Scientist: The target is a bacterial ester cyclase: MTAEQNKAIFLRFMDELRKGNLAIIDEVCSPDFAFHSPNWPNWLRGLEGARKLATYGRTLFRDTHGTLDAIIAEGDKVAVRWTLTGTWIGERRPGLPDYGEKVVVGAMSWYRFVDGKIAEDWGTEVFWPSGTPESEIREWRGNP
The starting nanobody, numbered sequentially, is: EVQLVESGGGLVQAGGSLRLSCVASGIDIKNDFLAWYRQPPGNERDWVATIMDDETYYADSVKGRFTVSRDNAKNTLYLQMNSLEPEDTATYYCWDLDNDIWGQGTLVTVSS

Predicted complex (target, then binder):
């Protein structure tokens, strides 16, 4: 698989997930899928782990709007930058937003493909609380 | 006790219509990511339609014929199925994606 083919597979995967078609996971994720993030348990594995990852965000946010700020592909890798806006509905804890707070999430994700399937997903996220100046959000988003 | 219960299935002739209902109890579904899936006899469960907030999405095979909607006052998800074809024969399931809860299913049979 070429880098451009892997990028196309990734974009289709995200579009089908956005529509609620989770059967796409069985088609495009590896049975050996592994998710790596300091913000998540390291035990999201396999197709079941991919399914849980695909739905977890709805336990934390509602009224979400996501923007793919950039996507690149080389070799067996696809890398993306995203910005998500939404309303926090997750657990209230020190260092996390308040319930009902409008937040902005910035994220970078790194994917490894094997034979046209997503095998590994590294990701990390940061939150901007409400009241963060729009100019700081624009600095994060930068150019594609 | 939390459950989703589908109803409204049955035998209908090709070209006919049915409305399926999925009533939730023990949870409030008004802000949930809700879907209809179907399982044709002897086949895998396929995605049919989704409703999330104000947006609806449909599988290509049903687009223009099926409409998903919900009534928050009744805590109920609906699937209006028009212009039914024999290929629509399946057990239809509702799914609350956010709570990962499935209904038991309701059988729809479309005769030629």
């Amino acid at each position: 698989m070429t880098a451009e083919q892997n990028k196309a597979i990734f974009l289709r995967f995200m579009d089908e997930l956005r529509k609620g078609n989770l059967a796409i996971i069985d088609e495009v994720c590896s049975p050996d899928f592994a998710f790596h993030s300091p913000n998540w348990p390291n035990w999201l594995r396999g197709l079941e782990g991919a399914r849980k990852l695909a739905t977890y965000g709805r336990t934390l946010f509602r009224d979400t709007h996501g923007t793919l700020d950039a996507i690149i592909a080389e070799g067996d890798k696809v890398a993306v930058r995203w910005t998500l806006t939404g309303t926090w509905i997750g657990e209230r804890r020190p260092g996390l937003p308040d319930y009902g707070e409008k937040v902005v999430v910035g994220a970078m994700s790194w994917y490894r493909f094997v034979d046209g399937k997503i095998a590994e997903d590294w990701g990390t996220e940061v939150f901007w609380p409400s009241g963060t100046p729009e100019s700081e959000i624009r600095e994060w988003r930068g150019n594609p | 006790e939390v459950q989703l219960v589908e109803s409204g299935g049955g035998l209908v002739q090709a070209g006919g219509s049915l409305r399926l209902s999925c009533v939730a109890s023990g949870i409030d579904i008004k802000n949930d990511f809700l879907a209809w899936y179907r399982q044709p006899p002897g086949n895998e469960r396929d995605w049919v339609a989704t409703i999330m907030d104000d947006e609806t999405y449909y599988a290509d095979s049903v687009k223009g014929r099926f409409t998903v909607s919900r009534d928050n006052a009744k805590n109920t998800l609906y699937l209006q199925m028009n212009s039914l074809e024999p290929e629509d024969t399946a057990t239809y399931y509702c799914w609350d994606l956010d709570n990962d809860i499935w209904g038991q299913g309701t059988l729809v049979t479309v005769s030629s």

Colleague: Every structure and binding outcome here is computed rather than measured.

Scientist: Is M52→D/W95→R in the nanobody enhancing, neutral or detrimental?

Colleague: Enhancing, by prediction. In CDR2, M52 only grazes target R58, whereas aspartate forms a salt bridge with it. In CDR3, arginine gives up most of W95's packing on target L22, while nearby L97 gains contact with target G20. The charge pairing plausibly helps, though neither replacement is tested alone. This mutant becomes the parent sequence.

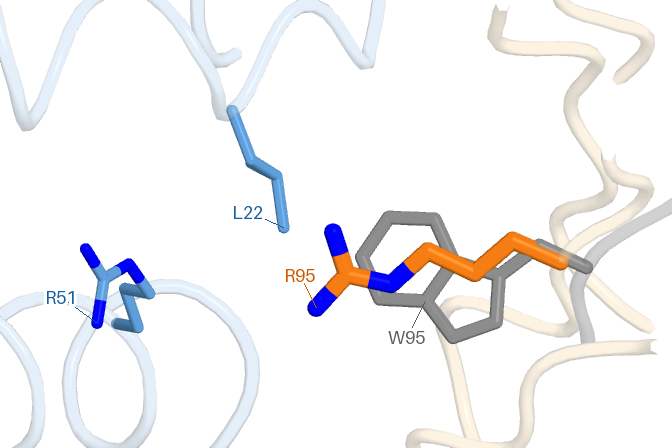
W95→R beside target L22 and R51, with the old side chain gray, the new one orange and target residues blue. Throughout, dashed lines are the polar contacts of just the one model drawn; the discussion ignores those that don't recur across predictions.

Scientist: Is N31→I/F33→Y in CDR1 an upgrade or a downgrade?

Colleague: A steep predicted downgrade. N31 brushes target R58 and R62, and F33 rests against target G20 and R58. With a branched hydrophobe and an added hydroxyl there, no reliable pose emerges, so the cause is unclear.

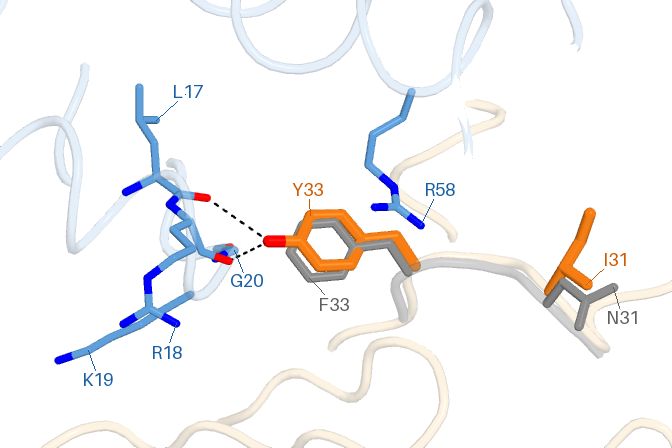
N31→I/F33→Y with target L17, R18, K19, G20 and R58.

Scientist: I only want mutants that improve binding. Does F33→D/D98→W qualify?

Colleague: It doesn't; predicted binding falls sharply, with no dependable pose. The mutant removes both F33's aromatic packing and the salt bridges from D98 in CDR3 to target R58 and R62. Either loss could matter.

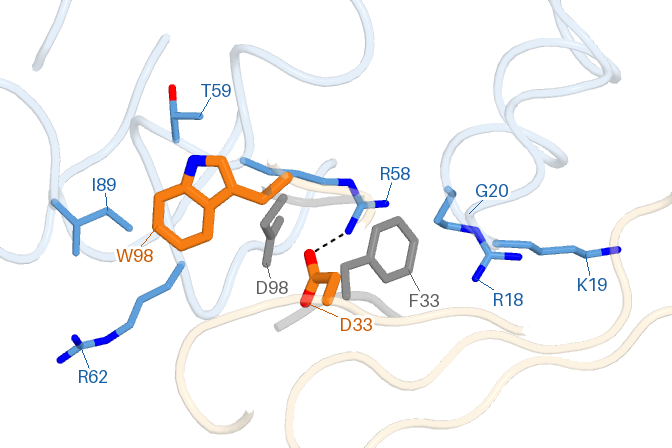
F33→D/D98→W with target K19, G20, R58 and R62.

Scientist: Does binding go down after F33→Y/D98→Y?

Colleague: Yes, far down in the prediction, and the complex is uncertain. Position 33 stays aromatic this time, but tyrosine at 98 cannot supply the charge that complements the target's arginines.

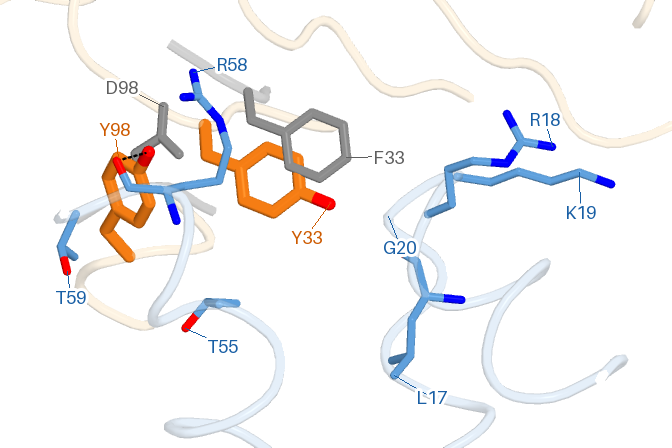
F33→Y/D98→Y with target L17, G20, T55 and R58.

Scientist: How would you classify D28→S/D52→M?

Colleague: Strongly detrimental, as modelled, without a credible pose. D28 in CDR1 has no consistent target contact, so I suspect the loss of D52's salt bridge to target R58. Still, the starting nanobody docks with methionine there, so that may be only part of it.

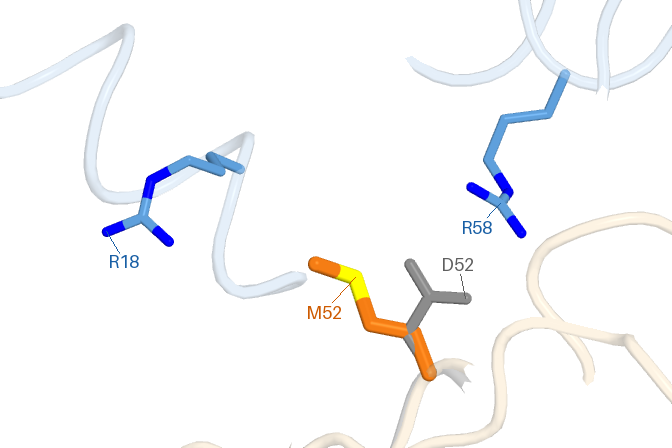
D52→M near target R18 and R58, overlaid on the parent sequence's pose.

Scientist: Upgrade or downgrade for N31→R/L97→I?

Colleague: Neither; a predicted sideways move, so the parent sequence stays. Isoleucine covers target G20 and L22 as leucine does. R31 brings positive charge near target R62, while the nanobody's D53 leaves the similarly charged target D63. Those changes may offset each other.

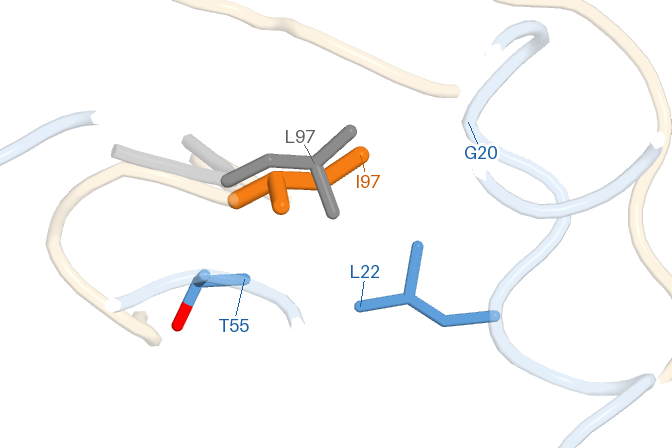
L97→I with target G20, L22 and T55.

Scientist: Does Y57→E/D98→K make the cut?

Colleague: No; expected binding drops heavily, and no placement is trustworthy. Y57 in CDR2 hydrogen-bonds to target R18 and lies against target K19, and glutamate lacks its ring. Lysine at 98 reverses the charge facing target R58 and R62, probably turning attraction into repulsion.

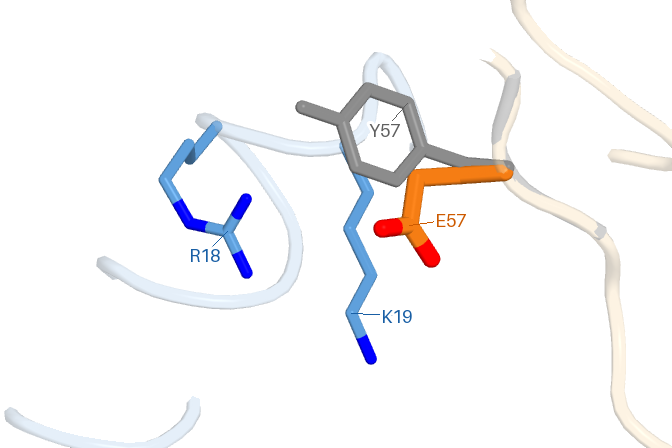
Y57→E near target R18 and K19, overlaid on the parent sequence's pose.

Scientist: With N31→L/L97→N, does binding fall?

Colleague: No, it is predicted to rise. N97 keeps leucine's contact with target L22, and its amide can do what leucine cannot: it hydrogen-bonds to the backbone of target G20. L31 goes from a glancing contact to a hydrogen bond with target R58, made through its own backbone, so any side-chain effect is probably indirect. The nanobody's T50 also settles against target G20 and its D53 leaves target D63, though Y57 loses its bond to target R18. Both replacements join the parent sequence.

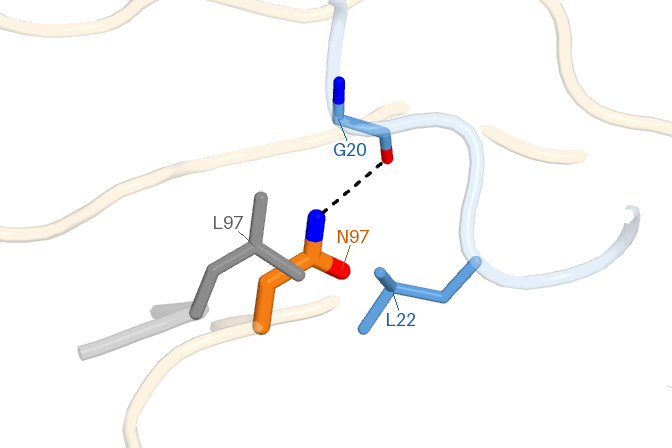
L97→N with target G20 and L22.

Scientist: What is the effect of L31→F/N97→K?

Colleague: Severely detrimental, by prediction. Both side chains grow, at positions that hydrogen-bond to target R58 and G20. Crowding is possible, but with no convincing pose I can't locate it.

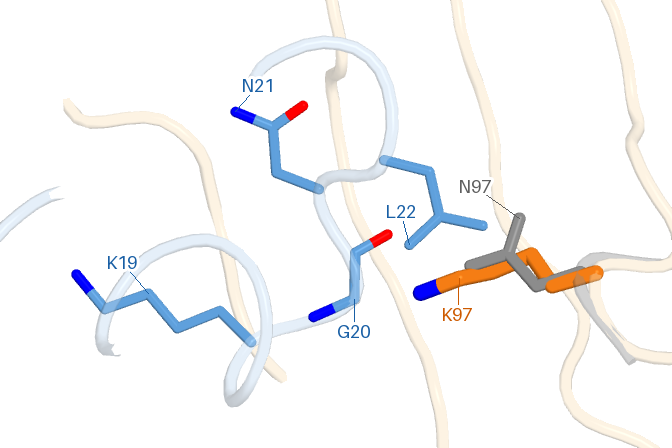
N97→K by target K19, G20, N21 and L22, overlaid on the parent sequence's pose.

Scientist: Is T50→K/Y57→Q in CDR2 a step up or down?

Colleague: A long step down in the model, with no secure docking. T50 hydrogen-bonds to the backbone of target K19 and nestles against K19 and G20. A long, positive lysine probably fits poorly there, and glutamine removes Y57's ring from that same target lysine.

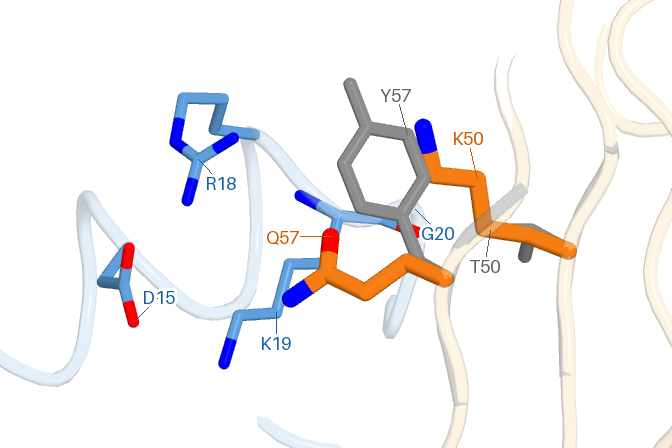
T50→K/Y57→Q by target D15, R18, K19 and G20, overlaid on the parent sequence's pose.

Scientist: Would F33→Y/D52→Q qualify as an improvement?

Colleague: It wouldn't; predicted binding declines. Y33 adds hydrogen bonds to the backbone of target L17, R18 and G20, but loses F33's packing on target K19. Neutral Q52 touches target R58 without a salt bridge, and the nanobody's D53 again approaches target D63. The extra hydrogen bonds apparently don't compensate.

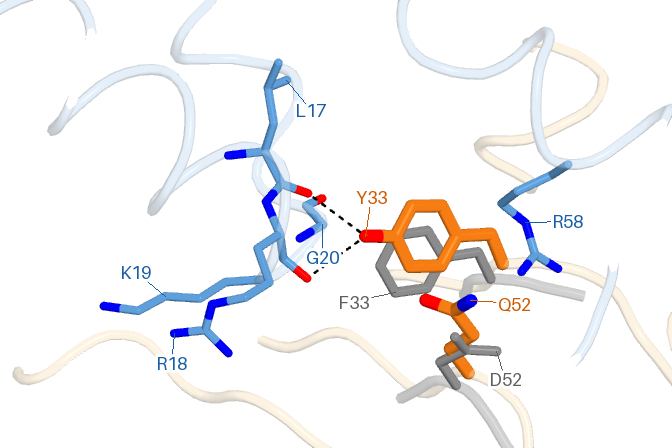
F33→Y/D52→Q with target L17, R18, K19, G20 and R58.

Scientist: Does R95→K/N97→L lower binding?

Colleague: Yes, greatly, according to the prediction. Lysine, like arginine, hardly reaches target L22. Leucine packs against target G20 and L22 but cannot make N97's hydrogen bond. L31's bond to target R58 and T50's packing on target G20 also vanish. That suggests N97 supports neighboring contacts, though lysine may share the blame.

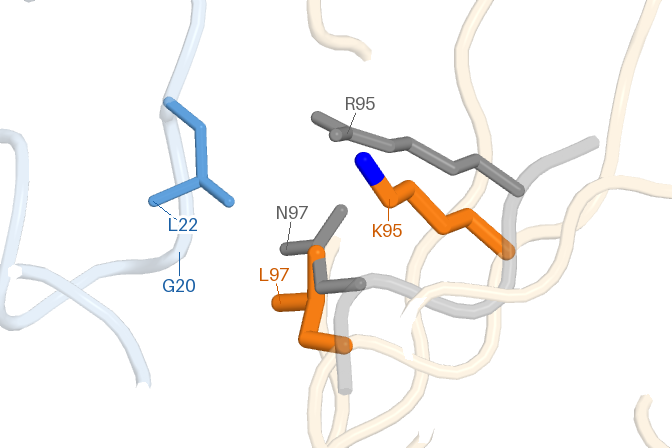
R95→K/N97→L with target G20 and L22.

Scientist: Which category fits F33→Y/D52→Y?

Colleague: Markedly detrimental, as computed, and the pose is unresolved. F33 and D52 both meet target R58. Two tyrosines add bulk there and remove a salt bridge, either of which could unsettle the site.

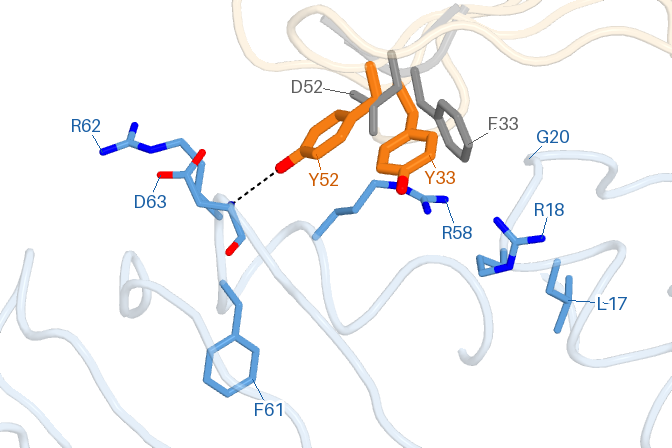
F33→Y/D52→Y with target L17, G20, R58 and R62.

Scientist: And Y57→I/R95→W, upgrade or downgrade?

Colleague: A major predicted downgrade. I57 still touches target K19, and W95 reaches target L22 and T55 where arginine makes little contact. But the nanobody shifts: D52 and L31 lose their bonds to target R58, and its E44 nears the similarly charged target D26. New packing by L31 on target R62 and N97 on target R58 seems a poor trade.

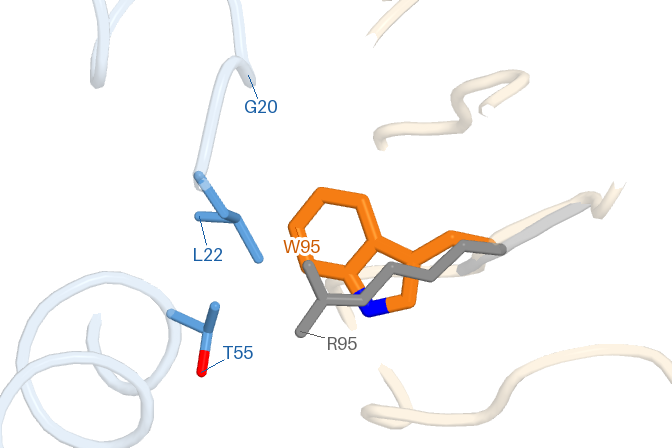
R95→W with target G20, L22 and T55, the parent sequence overlaid on the mutant's pose.

Scientist: Does F33→Y/D98→N earn a place?

Colleague: No; modelled binding weakens. Y33 hydrogen-bonds to the backbone of target L17 and G20 and touches target T55, but leaves target K19. N98 loses the salt bridge to target R58, and its backbone bonds to target R51 instead, as does N97's. L31's bond switches from target R58 to R62, and D53 nears target D63. Asparagine is about aspartate's size, so the missing charge is a likely cause, though tyrosine may contribute.

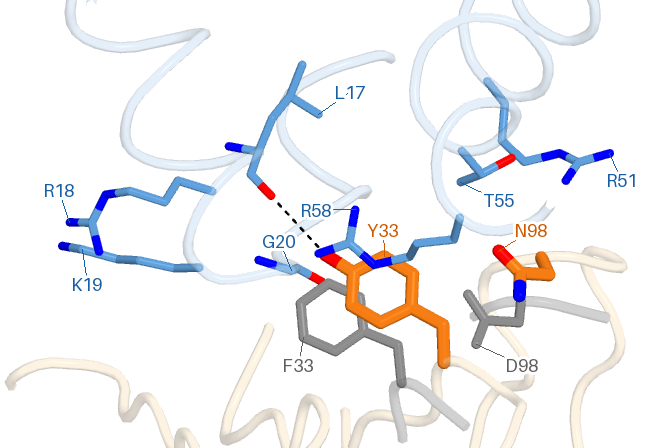
F33→Y/D98→N with target L17, G20, R51, T55 and R58.

Scientist: Is binding reduced by L31→M/T50→P?

Colleague: Yes, drastically in the prediction, leaving no believable pose. Proline lacks the hydroxyl T50 can offer to the backbone of target K19, and may distort the nanobody's strand. Methionine could still make L31's backbone bond to target R58, so proline is the likelier culprit.

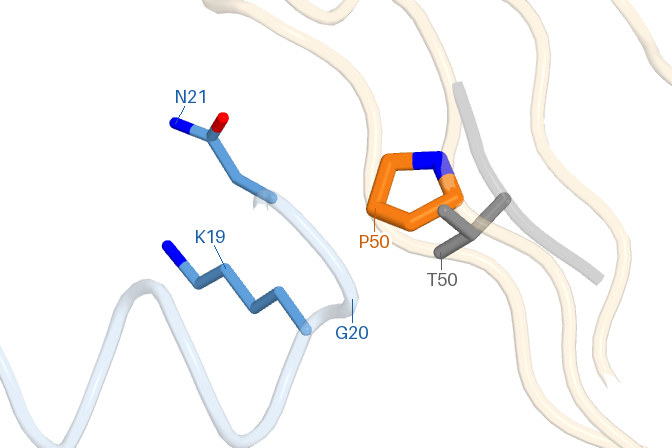
T50→P by target K19, G20 and N21, overlaid on the parent sequence's pose.

Scientist: Which design comes out best overall?

Colleague: The one carrying N31→L/M52→D/W95→R/L97→N. It is predicted to bind far better than the start, with moderate confidence in the interface. Its sequence is: EVQLVESGGGLVQAGGSLRLSCVASGIDIKLDFLAWYRQPPGNERDWVATIDDDETYYADSVKGRFTVSRDNAKNTLYLQMNSLEPEDTATYYCRDNDNDIWGQGTLVTVSS

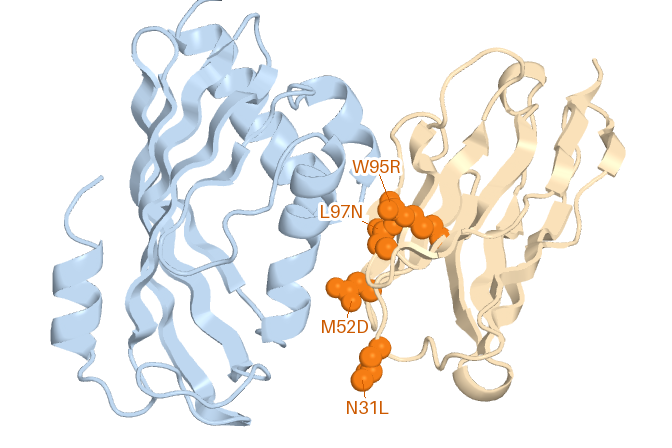
The final complex, with the target pale blue, the nanobody pale orange and side chains that differ from the start as orange spheres.

Scientist: So what does this target want from a binder?

Colleague: The predictions favor two anchors. One is the target's K19 to L22 stretch, around the G20 loop. Its exposed backbone takes hydrogen bonds from the nanobody's framework Y37 and its small polar T50 and N97, while aromatic F33, W47 and Y57 pack against it. The other is target R58, which suits acidic side chains at nanobody positions 52 and 98 and bonds to the backbone of L31.

They disfavor removing either acid, putting lysine or proline at 50, and putting lysine or leucine back in place of N97. Tryptophan at 95 adds packing but fares worse than arginine in both comparisons. Every mutant with tyrosine at 33 loses ground, even when it gains hydrogen bonds. The nanobody's D100 still sits near the similarly charged target E48, and changing it is untested. Since all replacements come in pairs, these individual preferences remain inferences.